# Minibinder mutations at the surface of the protease Prp

The target is the ribosomal processing cysteine protease Prp from Acholeplasmataceae.

Target sequence: MIKYSIKKHNDQIQEIKVTGHADYSESGSDIVCASVSTAIILTVNGIEFLGSIKNIEVDLKEGYFNLIVKENDKIVEGLLKNLEYTFEQLKTDYKKYIKNQKKEG

Starting minibinder sequence: MGPLEQMAERVFRSPLSPPMKVLAGAFLLAAIAFVSGDAELVRRVIARVKELMEEAKREASPEERGFVRDAERFADKLIRGGERELERRRRAAQ

Every structure and every change in binding described here comes from computation, not from measurement.

## Trial 1

Q: What happens when phenylalanine 34, in the binder's second helix, is mutated to arginine?

A: Predicted binding is greatly improved over the starting design. Phe34 rests against the target's Gly78, Lys81 and Asn82. Arg34 hydrogen-bonds to Asn82 and reaches target Tyr85, which also gains a hydrogen bond from binder Arg84. A long side chain with a polar tip probably suits these polar neighbours better than a plain ring. This variant becomes the current lead.

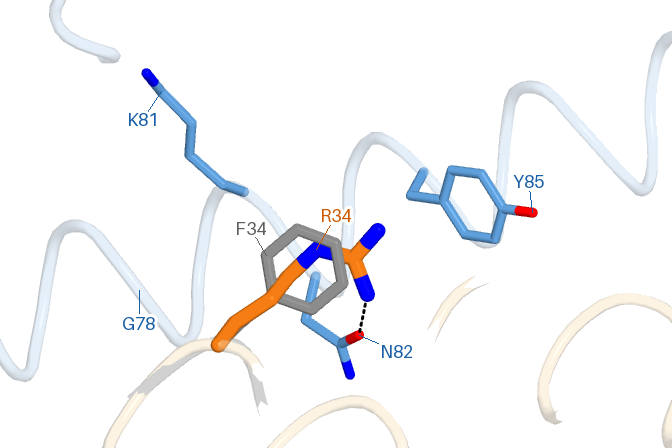
Phenylalanine 34 (gray) to arginine (orange), with the target's Gly78, Lys81, Asn82 and Tyr85 in blue. Here and below, any dashes link polar atoms that lie close in one sampled model; a bond that most other predictions lack is treated as absent in the text.

## Trial 2

Q: How does the current lead respond to mutating methionine 7 to leucine in its first helix?

A: Predicted binding is essentially unchanged. Leucine keeps methionine's contacts with the target's Leu42, Asn45 and Phe49 but loses Gly46, while binder Lys77 gains a hydrogen bond to target Gln89. Either hydrophobic side chain seems adequate, and Met7 stays.

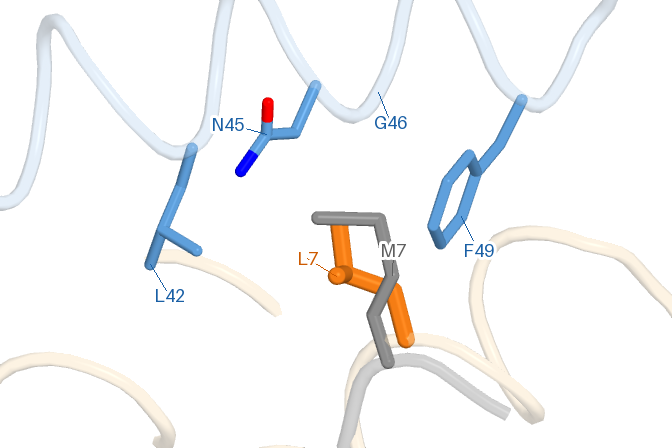
Methionine 7 to leucine, beside target Leu42, Asn45, Gly46 and Phe49.

## Trial 3

Q: What does mutating leucine 4 to tryptophan, also in the binder's first helix, do?

A: Predicted affinity is lower than the current lead's. Both side chains touch target Leu50, but other contacts shift. Binder Met7 loses the target's Leu42 and Asn45, and binder Phe67 loses Ala34. New contacts from the binder's Gln6, Leu23 and Val35 apparently do not compensate. The bulky ring may change how the binder sits, and Leu4 is kept.

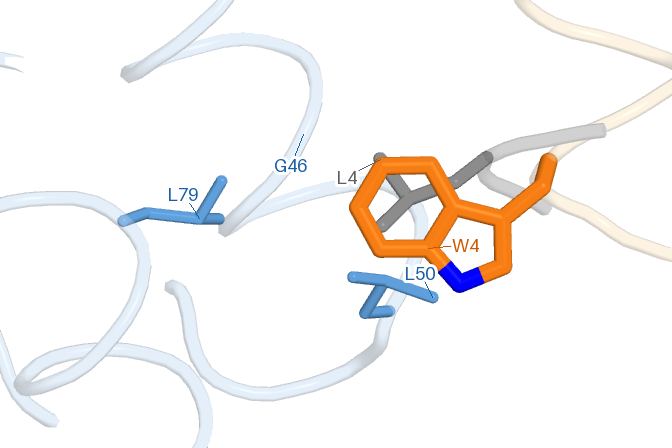
Leucine 4 to tryptophan, near target Gly46, Leu50 and Leu79.

## Trial 4

Q: In the binder's fourth helix, what follows from mutating phenylalanine 67 to valine?

A: The variant scores far below the current lead. Phe67 lies against the target's Asp30, Ile31 and Ala34. With valine, the complex cannot be modelled reliably, so there are no new contacts to compare. A short, branched side chain plausibly cannot cover this patch, and the mutation is dropped.

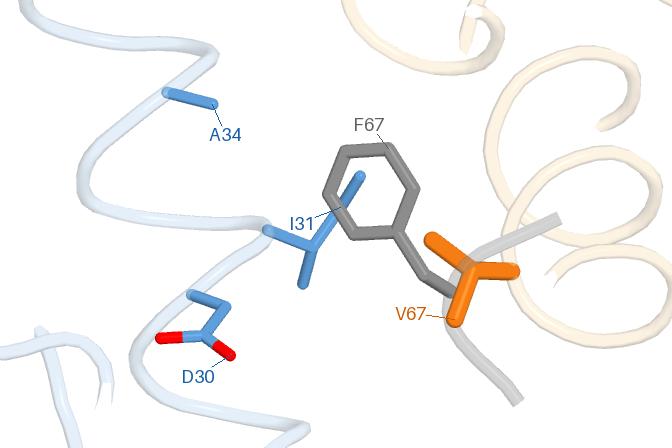
Phenylalanine 67 to valine, with target Asp30, Ile31 and Ala34.

## Trial 5

Q: What about mutating the binder's phenylalanine 67 to tyrosine?

A: Predicted binding is much weaker than for the current lead, and again the binder's placement is uncertain. Tyrosine adds only a hydroxyl to the ring. The patch formed by target Asp30, Ile31 and Ala34 may offer that group neither room nor a partner, though no dependable structure confirms this. Phe67 remains.

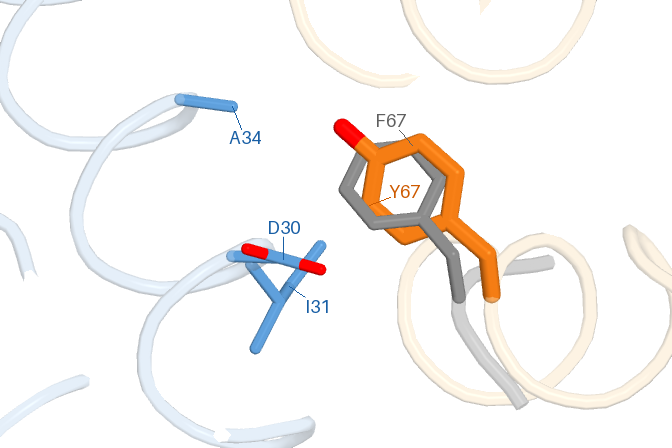
Phenylalanine 67 to tyrosine, with target Asp30, Ile31 and Ala34.

## Trial 6

Q: How does mutating alanine 30 to glycine, in the binder's second helix, turn out?

A: Predicted affinity is much higher than the current lead's. Both residues merely graze target Asn82, so their own contacts do not explain the gain. Nearby, however, binder Ala31 forms a backbone hydrogen bond to Asn82, and the binder's Arg34 and Val35 reach target Lys81 and Ile75, respectively. Removing the methyl group may let the helix settle closer. The current lead now carries both Gly30 and Arg34.

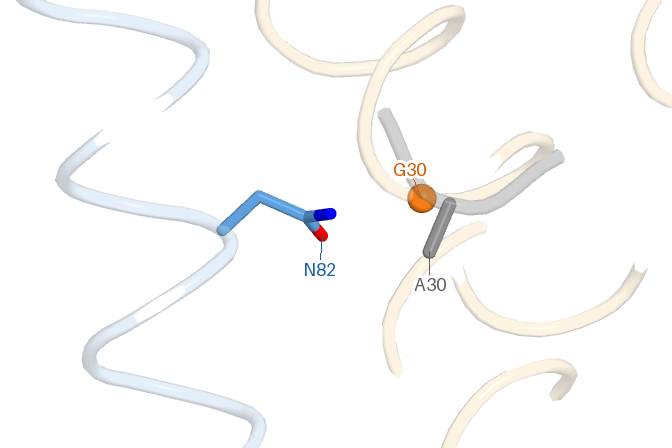
Alanine 30 to glycine, next to target Asn82.

## Trial 7

Q: What is the effect of mutating lysine 77 to glycine in the binder's fourth helix?

A: The variant scores level with the current lead. Lysine's salt bridge to target Asp93 and its packing against Gln89 disappear, while the backbone hydrogen bond to target Tyr85 survives. The salt bridge seems to add little, as is common when water competes for the charges. Lys77 is retained.

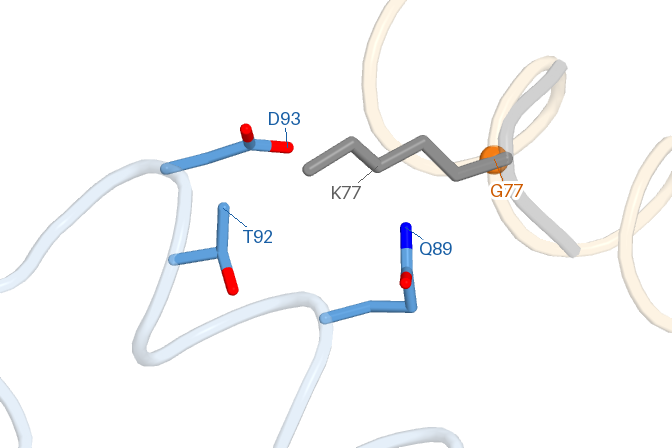
Lysine 77 to glycine, near target Gln89, Thr92 and Asp93.

## Trial 8

Q: How does the binder fare after mutating phenylalanine 27 to serine in its second helix?

A: Predicted binding is sharply reduced relative to the current lead. Phe27 nestles among the target's Ala39, Leu42, Asn82, Leu83 and Thr86. Serine preserves only the backbone hydrogen bond to Asn82, probably leaving a largely hydrophobic pocket empty. Phe27 stays.

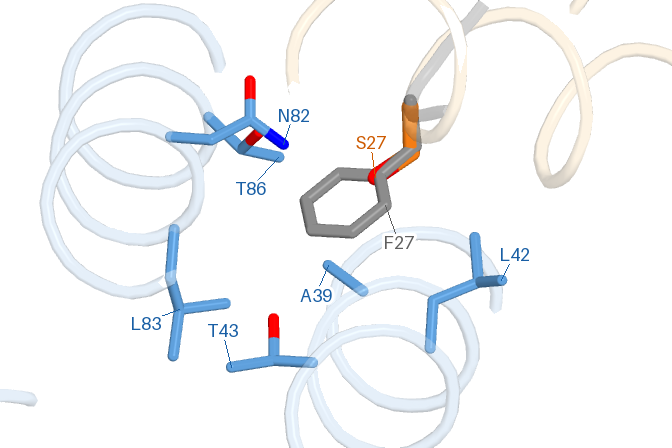
Phenylalanine 27 to serine, among target Ala39, Leu42, Asn82, Leu83 and Thr86.

## Trial 9

Q: With Gly30 now in the binder, what does mutating methionine 7 to leucine do?

A: Predicted affinity is about the same. In the current lead, Met7 leans on target Gly46 and Phe49, whereas leucine only brushes them. Close packing at this position appears to matter little, and the mutation is not carried forward.

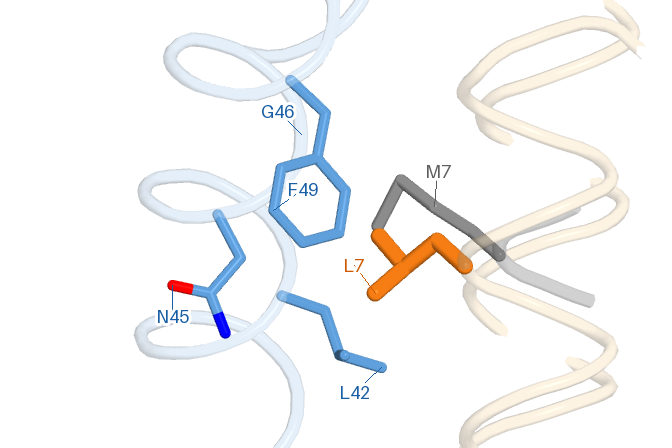
Methionine 7 to leucine, with target Leu42, Asn45, Gly46 and Phe49.

## Trial 10

Q: What comes of mutating aspartate 70 to arginine in the binder's fourth helix?

A: Predicted binding stays close to the current lead's. Asp70 touches target Ile31 and hydrogen-bonds to Tyr94. Arginine still touches both, but trades that hydrogen bond for one to the backbone of target Ser27 and adds a salt bridge with target Asp30. The cost of ordering a flexible, well-hydrated side chain may offset these gains. Asp70 is kept.

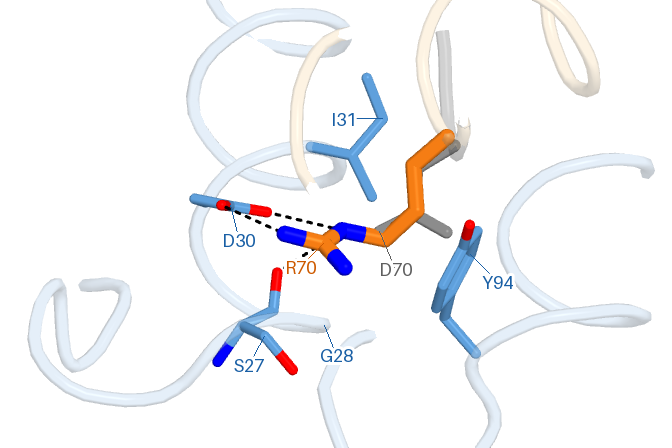
Aspartate 70 to arginine, near target Ser27, Asp30, Ile31 and Tyr94.

## Trial 11

Q: Where does mutating the binder's phenylalanine 67 to methionine leave the design?

A: It scores far below the current lead. Methionine holds on to target Asp30 and Ile31 but misses Ala34. Contacts also slip elsewhere, including binder Phe74 with target Ser35 and binder Arg34 with target Tyr85. Together with valine and tyrosine, this suggests that the site favors a flat, wholly nonpolar ring. The current lead keeps Phe67.

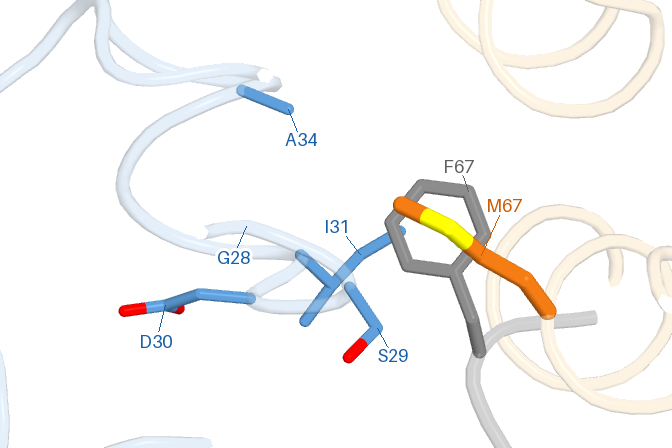
Phenylalanine 67 to methionine, beside target Asp30, Ile31 and Ala34.

## Trial 12

Q: What happens on mutating the binder's aspartate 70 to leucine?

A: Predicted binding is effectively unchanged from the current lead. Leucine lies against target Ser27 and Ile31 and gives up Tyr94 altogether. The hydrogen bond to Tyr94 therefore looks dispensable, or at least replaceable by packing. The mutation is set aside.

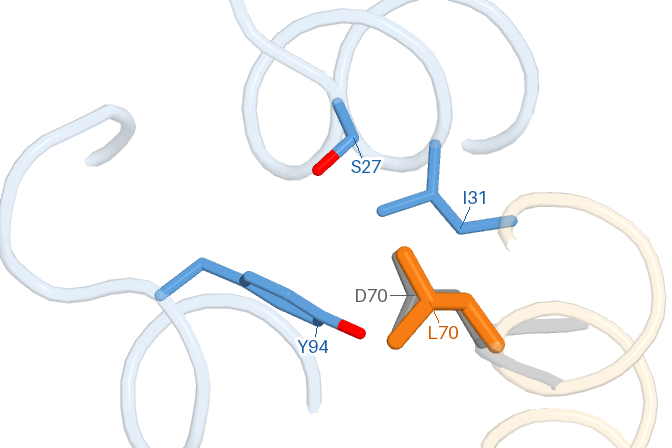
Aspartate 70 to leucine, with target Ser27, Ile31 and Tyr94.

## Trial 13

Q: Further along the binder's fourth helix, what does mutating arginine 84 to methionine do?

A: The variant and the current lead score about the same. Arg84 hydrogen-bonds to target Tyr85, while methionine makes no lasting contact with the target. That bond probably contributes little, and Arg84 remains.

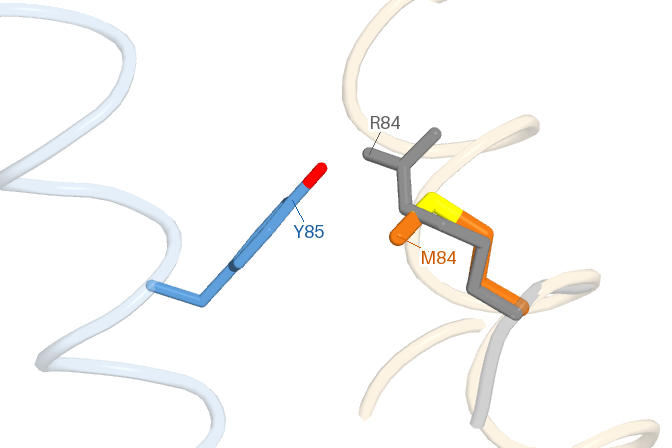
Arginine 84 to methionine, near target Tyr85.

## Trial 14

Q: What is the result of mutating valine 35 to glutamate in the binder's second helix?

A: Predicted affinity is far lower than the current lead's. Val35 fits against the target's Ile75, Gly78 and Leu79. Glutamate keeps Ile75 but leaves Gly78 and Leu79, touching target Leu50 instead. These nonpolar surroundings offer a carboxylate no partner, which likely makes it costly to bury. Val35 stays.

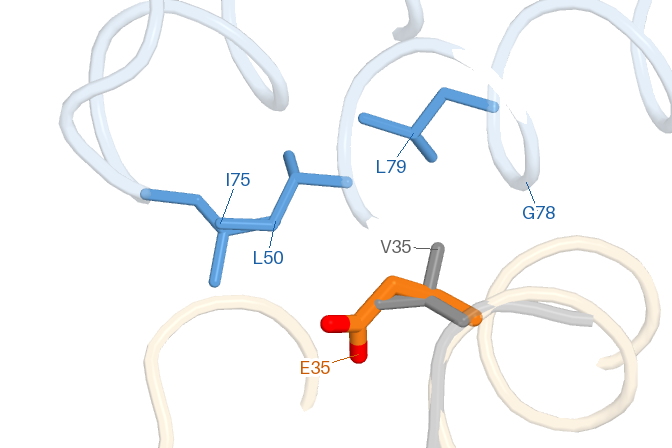
Valine 35 to glutamate, among target Leu50, Ile75, Gly78 and Leu79.

## Trial 15

Q: How does mutating proline 3 to methionine, early in the binder's first helix, play out?

A: Predicted binding is comparable to the current lead's. Both residues rest on target Phe49 and Leu50, so the longer side chain appears to find nothing extra to hold. Pro3 is retained.

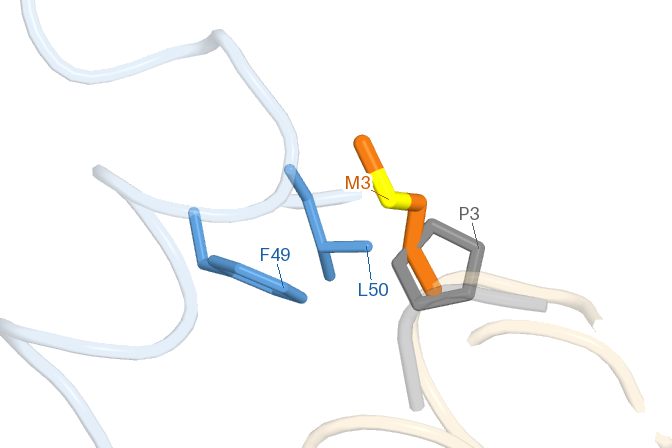
Proline 3 to methionine, beside target Phe49 and Leu50.

## Trial 16

Q: What does mutating the binder's aspartate 70 to lysine bring?

A: Predicted affinity hardly differs from the current lead's. Like arginine, lysine forms a salt bridge with target Asp30 and a hydrogen bond to the backbone of target Ser27. It still touches Ile31 and Tyr94, but without aspartate's hydrogen bond to the latter. The position seems indifferent to charge, and Asp70 stays.

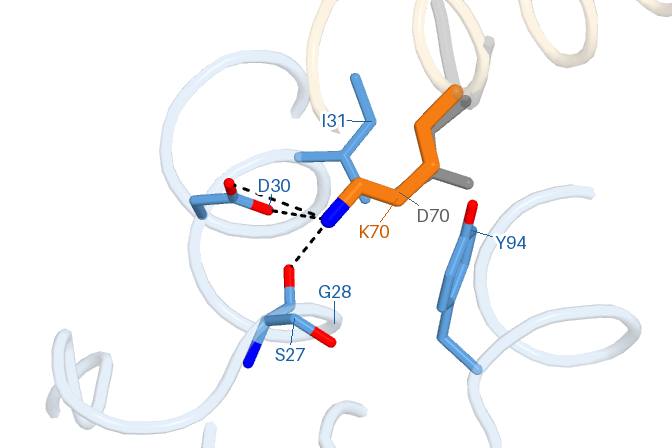
Aspartate 70 to lysine, near target Ser27, Asp30, Ile31 and Tyr94.

## The best design and what the predictions favor

The best design is the one from trial 6, combining phenylalanine 34 to arginine with alanine 30 to glycine. Its predicted binding is much stronger than the starting design's, and its interface is modelled with confidence.

Final sequence: MGPLEQMAERVFRSPLSPPMKVLAGAFLLGAIARVSGDAELVRRVIARVKELMEEAKREASPEERGFVRDAERFADKLIRGGERELERRRRAAQ

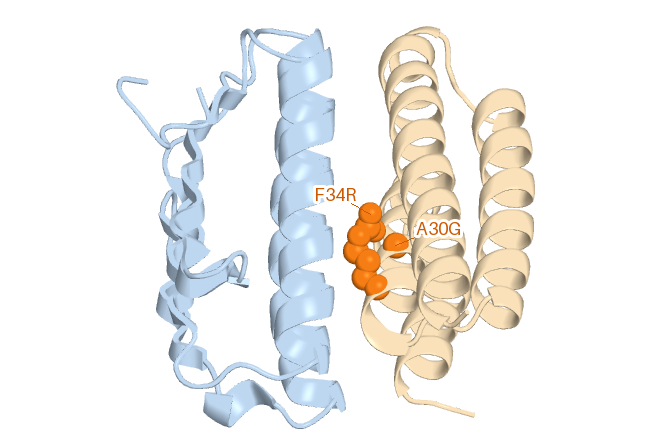
The whole final complex, with the target pale blue, the binder pale orange and the mutated positions 30 and 34 as orange spheres.

The predictions favor a binder anchored by well-fitted hydrophobic side chains on its second and fourth helices. Binder Phe27 fills the pocket around target Leu42 and Leu83, Val35 covers target Ile75, Gly78 and Leu79, and Phe67 lies over target Asp30, Ile31 and Ala34. Facing target Asn82, they favor glycine over alanine at binder position 30, and a long, hydrogen-bonding arginine over phenylalanine at 34.

Binder positions 3, 7, 70, 77 and 84 tolerate the mutations tried, and adding a salt bridge at 70 or removing one at 77 makes little predicted difference. The choices to avoid, according to the predictions, are a small polar residue at 27, a negative charge at 35, tryptophan's bulk at 4, and valine, methionine or even tyrosine in place of phenylalanine at 67.